# Designing a minibinder against 4-carboxymuconolactone decarboxylase

This site on 4-carboxymuconolactone decarboxylase poses a mixed chemical problem: nonpolar side chains on its helices lie beside acidic residues and backbone groups available for hydrogen bonding. A binder must cover the former without burying the latter unpartnered. Every structure and outcome here is computed, not measured.

Target sequence: MPPPKRDRWRETVDRDRRASSTLLRVTQGNSTDDRPTTRAERYEHGRAVFGAVNEAAPGAIAEALADVSPELEHQISAWAYGEMYARPHLEPRDRQLVTLGMLAALGGCEAQLDIHVGTALDVGLTPREIVEALLQSAVYCGFPRALNATAVAKEVFGRRGLLPVE

Starting binder, 73 residues: SRIEERFERAGGAAAVRMLAARFLARARNGEMSEAQKREFVRLLKEFLEERGPDADPRIVRQLREAIEEVERR

Predicted complex (target, then binder):
């Protein structure tokens, strides 16, 4: 006889989270703030959010930075994902639109644009919506940066079989 | 199952919302079987039943909307 649905969900979550997320369970009992409060808790929460967005990326970035700047990986996970992208006031797709516009405008962020165009598709943005965000960025960052960003998006769309853009 | 394992790993409301957005996008694109859609909806409903009262109401609304849309498809 399978366990009751409510007990099964609780047991399954507790089992998988017990090794790394015990502190998150403790803070979730706080009626006014269930956000993590320690550096370690913020990191574990951030890794969970980051892994939900991209299953492979947290491990890959941690490995790539472990011998040069593990703190940069910590800050990407704990702060960028756990404390900024996790905020409820914008939906994940809207967060990606803001990110795409900023990366296009900065210039020189082609590797990050590649990742974030992929993430934008994964959270439900269409190729047309992505192209429109990059086009809008030209109003503030000019044609060279908008062209460079659009070229990155084209490469991602091509790898995913999404060309031509409707 | 792979969907269940990913939801278990996510654990909290913020991560579950991100994961739900990804599965909703796949459903919109016709990339989920009927069994996968049922499992997705079941897992979200269970999460909302157990954790929804303490989660941010904007996240709860987003998860309910995702359930409704996948059920329509």
């Amino acid at each position: 006889m399978p366990p009751p649905k409510r007990d099964r969900w609780r047991e399954t979550v507790d089992r998988d989270r017990r090794a790394s997320s015990t502190l998150l369970r403790v803070t979730q009992g706080n009626s006014t703030d269930d956000r993590p409060t320690t550096r370690a808790e913020r990191y574990e929460h951030g890794r969970a959010v980051f892994g939900a967005v991209n299953e492979a990326a947290p491990g890959a970035i941690a490995e790539a930075l472990a011998d040069v700047s593990p703190e940069l990986e910590h800050q990407i996970s704990a702060w960028a994902y756990g404390e900024m992208y996790a905020r409820p006031h914008l939906e994940p797709r809207d967060r990606q639109l803001v990110t795409l516009g900023m990366l296009a405008a900065l210039g020189g962020c082609e590797a990050q644009l590649d990742i974030h165009v992929g993430t934008a598709l994964d959270v439900g943005l269409t190729p047309r919506e992505i192209v429109e965000a990059l086009l809008q960025s030209a109003v503030y960052c000019g044609f060279p940066r908008a062209l460079n960003a659009t070229a990155v998006a084209k490469e991602v769309f091509g790898r995913r079989g999404l060309l031509p853009v409707e | 199952s792979r969907i269940e394992e990913r939801f278990e790993r996510a654990g909290g409301a913020a991560a579950v919302r991100m994961l739900a957005a990804r599965f909703l996008a796949r459903a919109r694109n016709g990339e989920m079987s009927e069994a996968q859609k049922r499992e997705f909806v079941r897992l979200l409903k269970e999460f909302l039943e157990e954790r929804g009262p303490d989660a941010d109401p904007r996240i709860v609304r987003q998860l309910r909307e995702a359930i409704e849309e996948v059920e329509r498809r």

Each variant is made from and compared with the current lead, initially the starting binder. Residues belong to the binder unless marked as the target's.

## Helix 2 and the outer contacts

Problem: A variant carries Phe7Leu, Arg17Tyr, Arg22His and Glu50Lys. Arg17 hydrogen-bonds to the backbone of target Tyr85, Ala86, Arg87 and Leu90, and Arg22 to that of target Ala52 and Val53. Phe7 grazes target Trp9, and Glu50 rests against it. Is stronger binding predicted?

Solution: No, it appears much weaker, with no reliable pose. Tyrosine and histidine probably cannot reproduce arginine's reach and hydrogen bonding, though any of the replacements could be responsible.

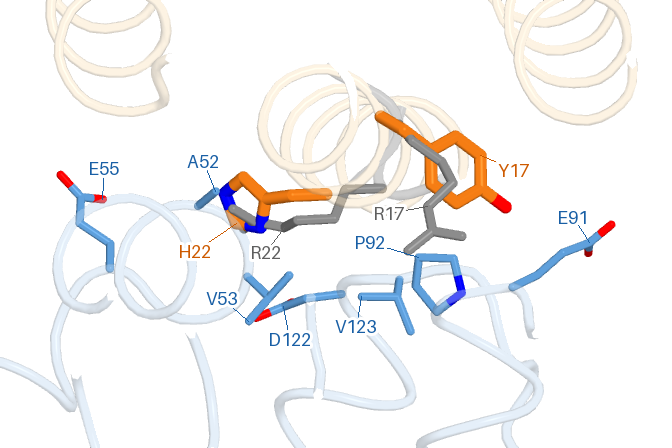
Arg17Tyr and Arg22His with target Ala52, Val53, Pro92 and Asp122; old side chains are gray, new ones orange and target residues blue. In every panel, a dashed line is a polar contact in that particular model; the text goes by what most predictions agree on, which may be fewer bonds.

Problem: Met18 lies against target Val49, Ala52, Val53, Tyr85 and Pro92. Arg51 brushes target Trp9, and Gly11 has no stable partner. Are Gly11Phe, Met18Leu and Arg51Tyr tolerated without loss of affinity?

Solution: No, predicted affinity falls sharply and the placement is uncertain. Branched leucine may fit the patch poorly, or losing glycine may strain the binder's loop.

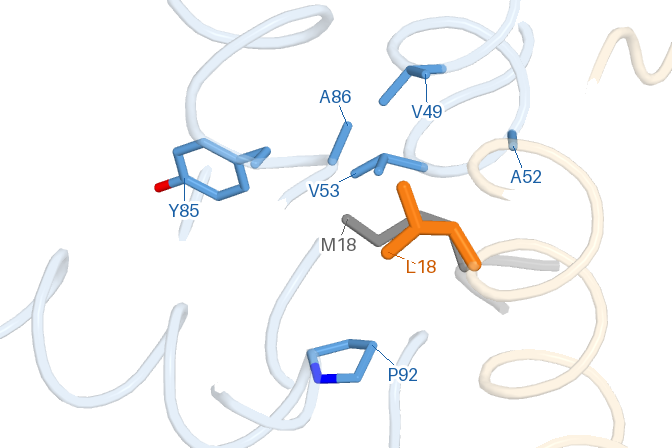
Met18Leu with target Val49, Ala52, Val53, Tyr85 and Pro92.

Problem: Glu4 forms a salt bridge with target Arg8, Glu50 contacts target Trp9, Glu65 sits near the like-charged target Glu91, and Glu8 makes no lasting contact. If we introduce Glu4Tyr, Glu8Asp, Glu50Gln and Glu65Gln, should we expect improvement?

Solution: No, expect a steep decline, with no dependable pose. Losing the salt bridge may outweigh any relief of repulsion.

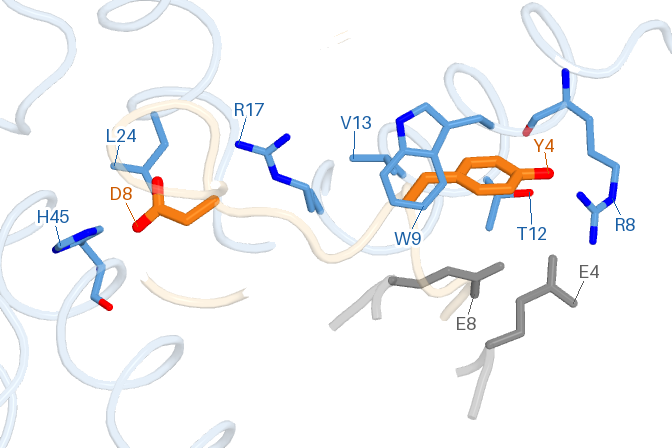
Glu8Asp and Glu4Tyr, overlaid on the lead's pose, with target Arg8, Trp9 and Val13.

Problem: Ala14 sits against target Ala86, Arg17 bonds to the target backbone there, and Asp54 skims target Asp34. Would Ala14Leu, Arg17Glu and Asp54Gln make a stronger or weaker candidate?

Solution: Far weaker, the prediction suggests, and no convincing complex emerges. Leucine may crowd a close contact, and glutamate cannot donate hydrogen bonds to backbone carbonyls.

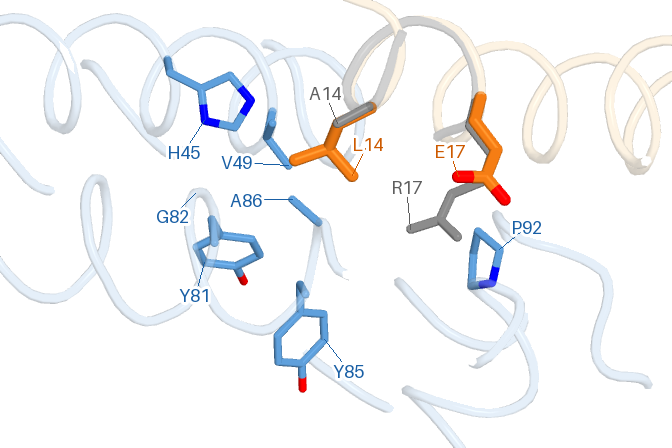
Arg17Glu and Ala14Leu, overlaid on the lead's pose, with target Tyr85, Ala86 and Pro92.

## Target Pro92 and the charged rim

Problem: Glu4 and Glu46 pair with target Arg8, Ala21 rests on target Pro92, and Ala25 grazes target residues 121–124. What would you anticipate from Glu4Trp, Ala21Asn, Ala25His and Glu46Asn?

Solution: A large predicted decline, without a trustworthy pose. The charge pairs become impossible, and the enlarged helix 2 residues may lack room.

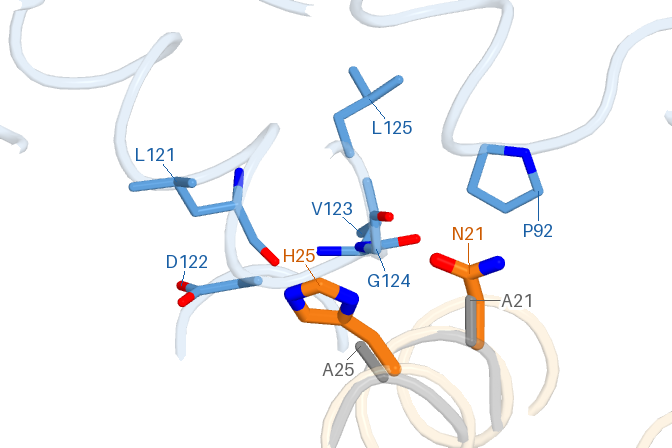
Ala21Asn and Ala25His, overlaid on the lead's pose, with target Pro92, Asp122 and Val123.

Problem: Arg9 forms a salt bridge with target Glu55, Ala21 meets target Pro92, Glu50 meets target Trp9, and Glu8 has no regular partner. Is a variant with Glu8Tyr, Arg9His, Ala21Val and Glu50Thr predicted to bind more strongly?

Solution: No, it appears far weaker and finds no clear position. Mostly neutral histidine is a poor salt-bridge partner, and valine favors helices less than alanine; either might contribute.

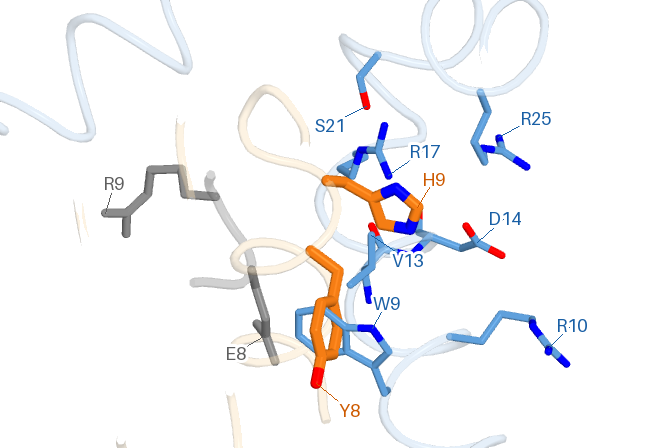
Glu8Tyr and Arg9His, overlaid on the lead's pose, with target Trp9, Val13 and Asp14.

Problem: Ala21 contacts target Pro92, Glu46 pairs with target Arg8, and Glu50 and, faintly, Arg51 touch target Trp9. Are Ala21Met, Glu46Tyr, Glu50Phe and Arg51Gln tolerated?

Solution: No, much of the predicted affinity is lost, and the pose is unresolved. Added nonpolar bulk apparently does not compensate for what is removed.

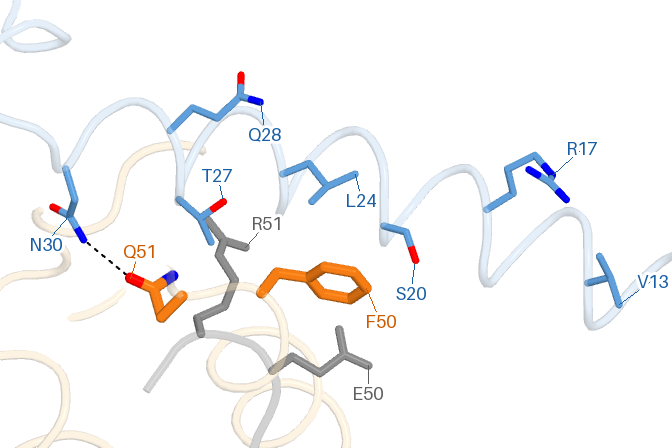
Arg51Gln and Glu50Phe with target Val13, Arg17 and Leu24.

Problem: Arg9 pairs with target Glu55, Ala21 lies on target Pro92, and Gln62 on target Glu91. Should we expect Arg9Leu, Ala21Met and Gln62Lys to improve the binder?

Solution: No, expect a large decline, with no credible pose. Asparagine, valine and methionine at position 21 all accompany declines, suggesting limited space, though none is tested alone.

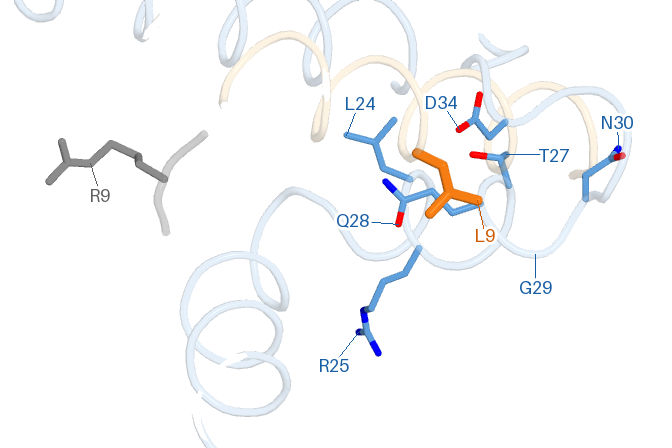
Arg9Leu, overlaid on the lead's pose, with target Leu24, Arg25 and Gln28.

## The nonpolar patch and helix 4

Problem: Arg6 leans on target Glu55, and Met18 covers the nonpolar patch. Arg58 contacts target Pro88 and hydrogen-bonds to target His89, while Gln62 touches target Glu91. Would Arg6Leu, Met18Phe, Arg58Trp and Gln62Arg make a stronger or weaker candidate?

Solution: Stronger, according to the prediction, so this variant becomes the current lead. Leu6 and Phe18 keep their predecessors' partners. Trp58 gives up the hydrogen bond but spreads across target Pro88, His89, Leu90 and Glu91, and Arg62 forms a salt bridge with target Glu91.

The pose shifts: Arg2 now pairs with target Glu55, Ala15 leaves target Ala48, and Arg22 leaves target Val53. Broad aromatic packing and complementary charge plausibly explain the gain, but no replacement can be credited individually.

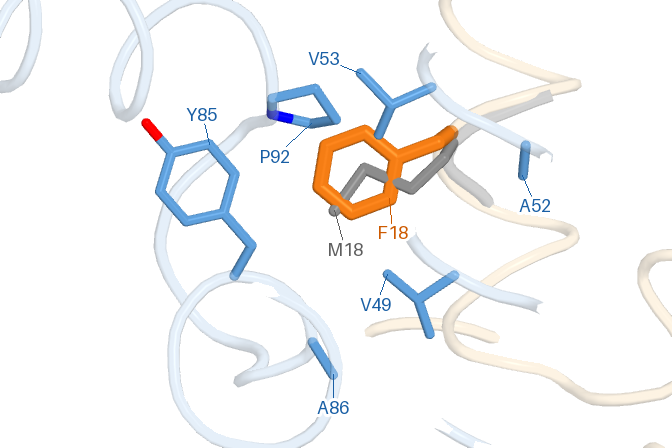
Met18Phe with target Val49, Ala52, Val53, Tyr85 and Pro92.

Problem: Phe18 occupies the patch, Arg9 now only brushes target Ala48, and Pro53 has no stable contact. What would you anticipate from Arg9Ala, Phe18Arg and Pro53Glu?

Solution: A severe predicted decline, in a different pose. Arg18 hydrogen-bonds to the backbone of target Gly51 and touches target Ala52, Asn54, Glu55 and Asp122, while Ala9 and Glu53 find no lasting partners. The charge probably favors these polar surroundings over the patch.

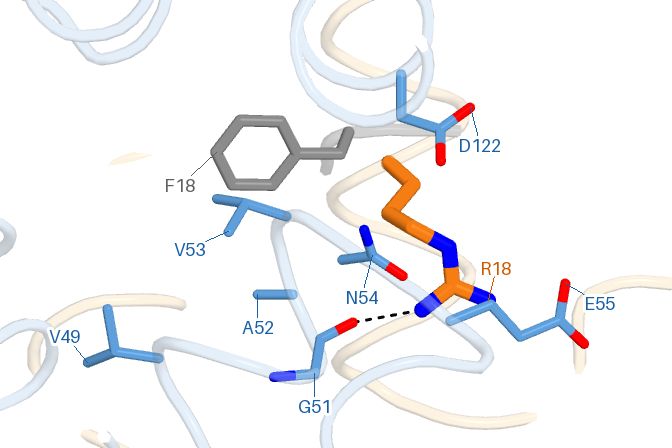
Phe18Arg with target Gly51, Ala52, Asn54, Glu55 and Asp122.

Problem: Phe18 covers the patch, and Arg22 bonds to target Ala52's backbone and pairs with target Glu55. Arg62 pairs with target Glu91; Pro57 has no steady partner. Do Phe18Glu, Arg22His, Pro57Gln and Arg62Lys give stronger predicted binding?

Solution: No, it appears much weaker, with no reliable placement. Burying a carboxylate against nonpolar residues is one likely cost.

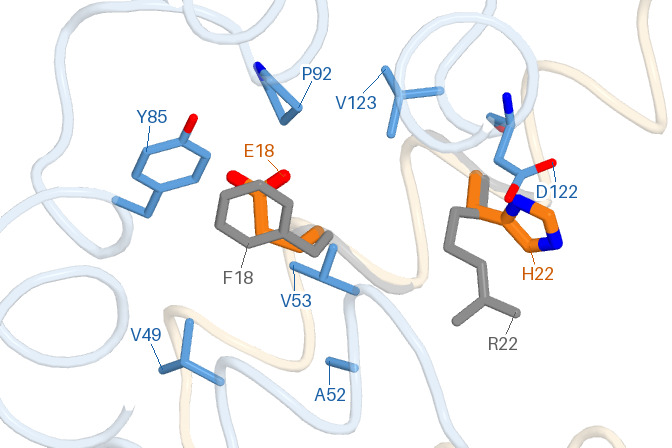
Phe18Glu and Arg22His, overlaid on the lead's pose, with target Val49, Val53, Tyr85 and Asp122.

Problem: Ala10 grazes target Ala48, Phe18 spans the patch, Leu19 contacts target Ala52, and Arg22 pairs with target Glu55. Are Ala10Ser, Phe18Val, Leu19Phe and Arg22Lys tolerated?

Solution: No, predicted affinity drops greatly. Ser10 and Phe19 keep the old contacts, but Val18 reaches only target Ala52 and Val53. Lys22 bonds to their backbone and lacks the salt bridge, and in the shifted pose Leu6 leaves target Glu55. Valine seems too small to span the patch.

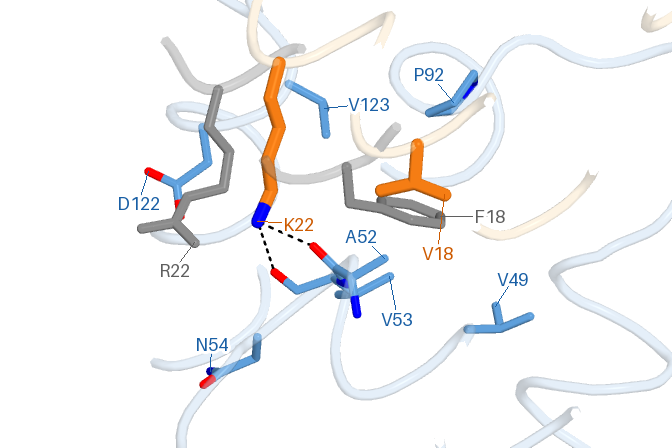
Arg22Lys and Phe18Val with target Val49, Ala52, Val53 and Asp122.

## The target's Pro88 loop and its surroundings

Problem: Ala10 skims target Ala48, Ala14 meets target Ala86, and Ile59 meets target Pro88. Arg17 bonds to the backbone of target Tyr85 and Arg87, near the like-charged target Arg95. Should we expect improvement from Ala10Trp, Ala14Arg, Arg17Glu and Ile59Leu?

Solution: No, expect a steep decline and no dependable pose. Glutamate might suit target Arg95 but cannot donate to the backbone, and the bulkier replacements may clash.

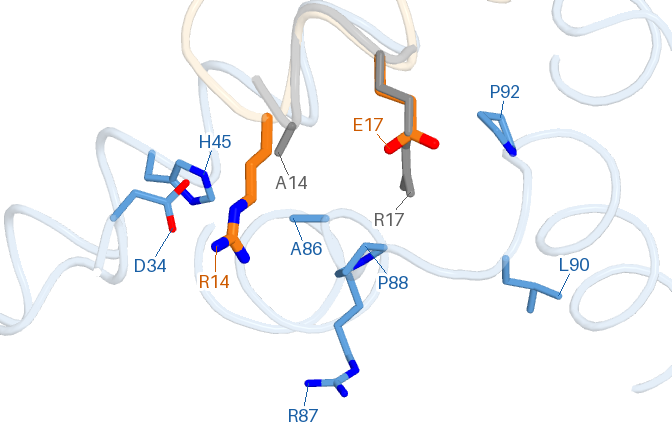
Ala14Arg and Arg17Glu, overlaid on the lead's pose, with target Ala86, Arg87 and Pro88.

Problem: Asp54 rests on target Thr32, Asp56 on target Pro88, and Arg62 pairs with target Glu91. Would Asp54Ile, Asp56Pro and Arg62Gln make a stronger or weaker candidate?

Solution: Much weaker, the model suggests. The pose shifts, Ile54 loses contact, Pro56 only grazes target Pro88, and Gln62 offers a hydrogen bond in place of the salt bridge. A looser hold on this loop may be the cause.

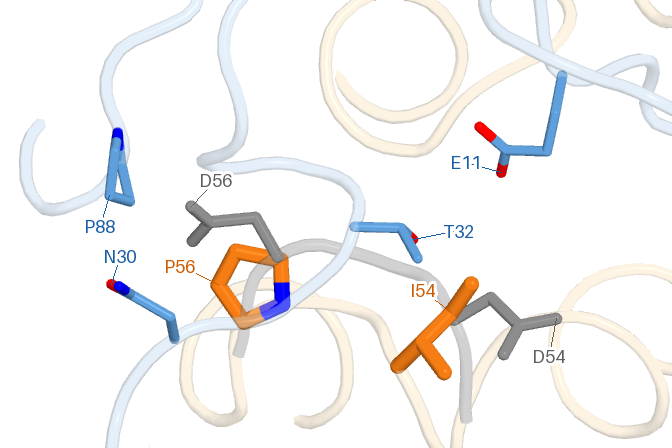
Asp54Ile and Asp56Pro with target Thr32 and Pro88.

Problem: Leu6 touches target Glu55, Arg9 brushes target Ala48, Ala15 sits against target Val49, and Pro57 lacks a stable partner. What would you anticipate from Leu6Phe, Arg9Leu, Ala15Val and Pro57Leu?

Solution: A large predicted decline, with the placement unresolved. Valine may crowd target Val49, but the contacts do not settle the cause.

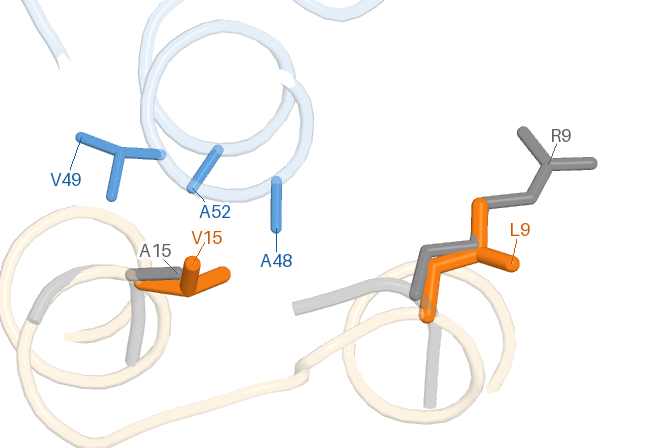
Ala15Val and Arg9Leu, overlaid on the lead's pose, with target Ala48, Val49 and Ala52.

Problem: Arg2 pairs with target Glu55, Ala14 meets target Ala86, Phe18 fills the patch, and Ala55 skims target Ser31. Is stronger binding predicted with Arg2Ile, Ala14Leu, Phe18Tyr and Ala55Tyr?

Solution: No, it appears far weaker, without a convincing pose. Tyrosine at 18 may bury an unpartnered hydroxyl, and position 14 again may lack room.

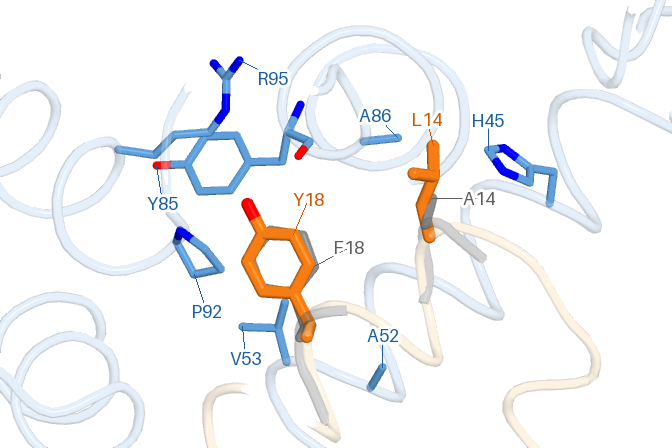
Phe18Tyr and Ala14Leu, overlaid on the lead's pose, with target Val53, Tyr85, Ala86 and Pro92.

Problem: Arg17 bonds to the target backbone and touches target Pro92, close to target Arg95. Asp54 contacts target Thr32, and Arg73 has no steady partner. Are Arg17Gln, Asp54Glu and Arg73Leu tolerated?

Solution: Yes, predicted affinity even improves, making this the current lead. In a shifted pose, Gln17 hydrogen-bonds to the backbone of target Ala86, while Glu54 and Leu73 make no lasting contact. Glutamine, unlike glutamate, remains a donor, and it may avoid repulsion from target Arg95, though its contribution is not isolated.

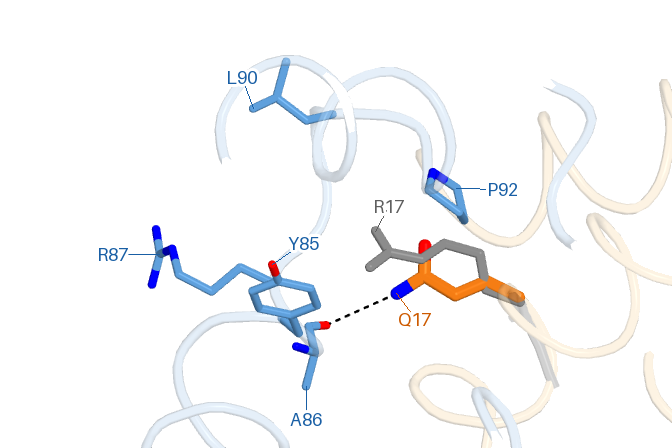
Arg17Gln, with the previous binder overlaid on the new pose, beside target Tyr85, Ala86, Arg87 and Pro92.

## What this target wants

The best design carries Arg6Leu, Arg17Gln, Met18Phe, Asp54Glu, Arg58Trp, Gln62Arg and Arg73Leu. It is predicted to bind far better than the starting binder, with a confidently modelled interface.

Final sequence: SRIEELFERAGGAAAVQFLAARFLARARNGEMSEAQKREFVRLLKEFLEERGPEADPWIVRRLREAIEEVERL

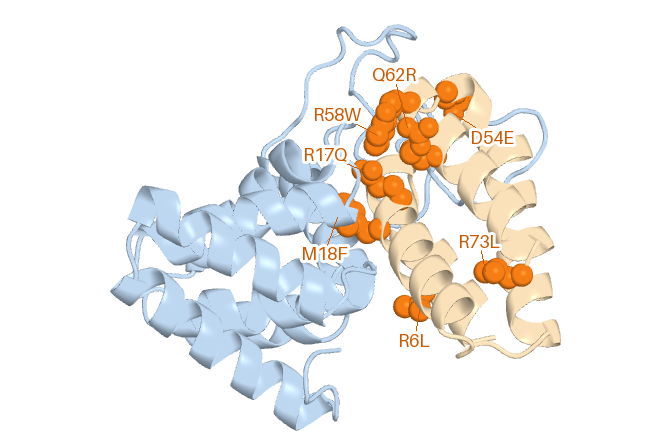
The final complex, with the target pale blue, the binder pale orange and side chains that differ from the start as orange spheres.

Because replacements always come in groups, preferences at single positions remain inferences. On helix 2, the predictions favor phenylalanine at 18, spanning target Val49, Ala52, Val53, Tyr85 and Pro92, with small alanines at 14, 15 and 21. They favor a neutral hydrogen-bond donor at 17 and arginine at 22, reaching target Ala52's backbone and target Glu55. Leu6 and Leu19 add packing nearby.

At the target's Pro88 loop, they favor tryptophan at 58, supported by Asp56 and Ile59. Arginine is preferred at 62 beside target Glu91, although the final model shows packing there without the salt bridge.

The predictions argue against charged, polar or small side chains at 18, glutamate at 17, histidine at 22, and added bulk at the closely packed alanines.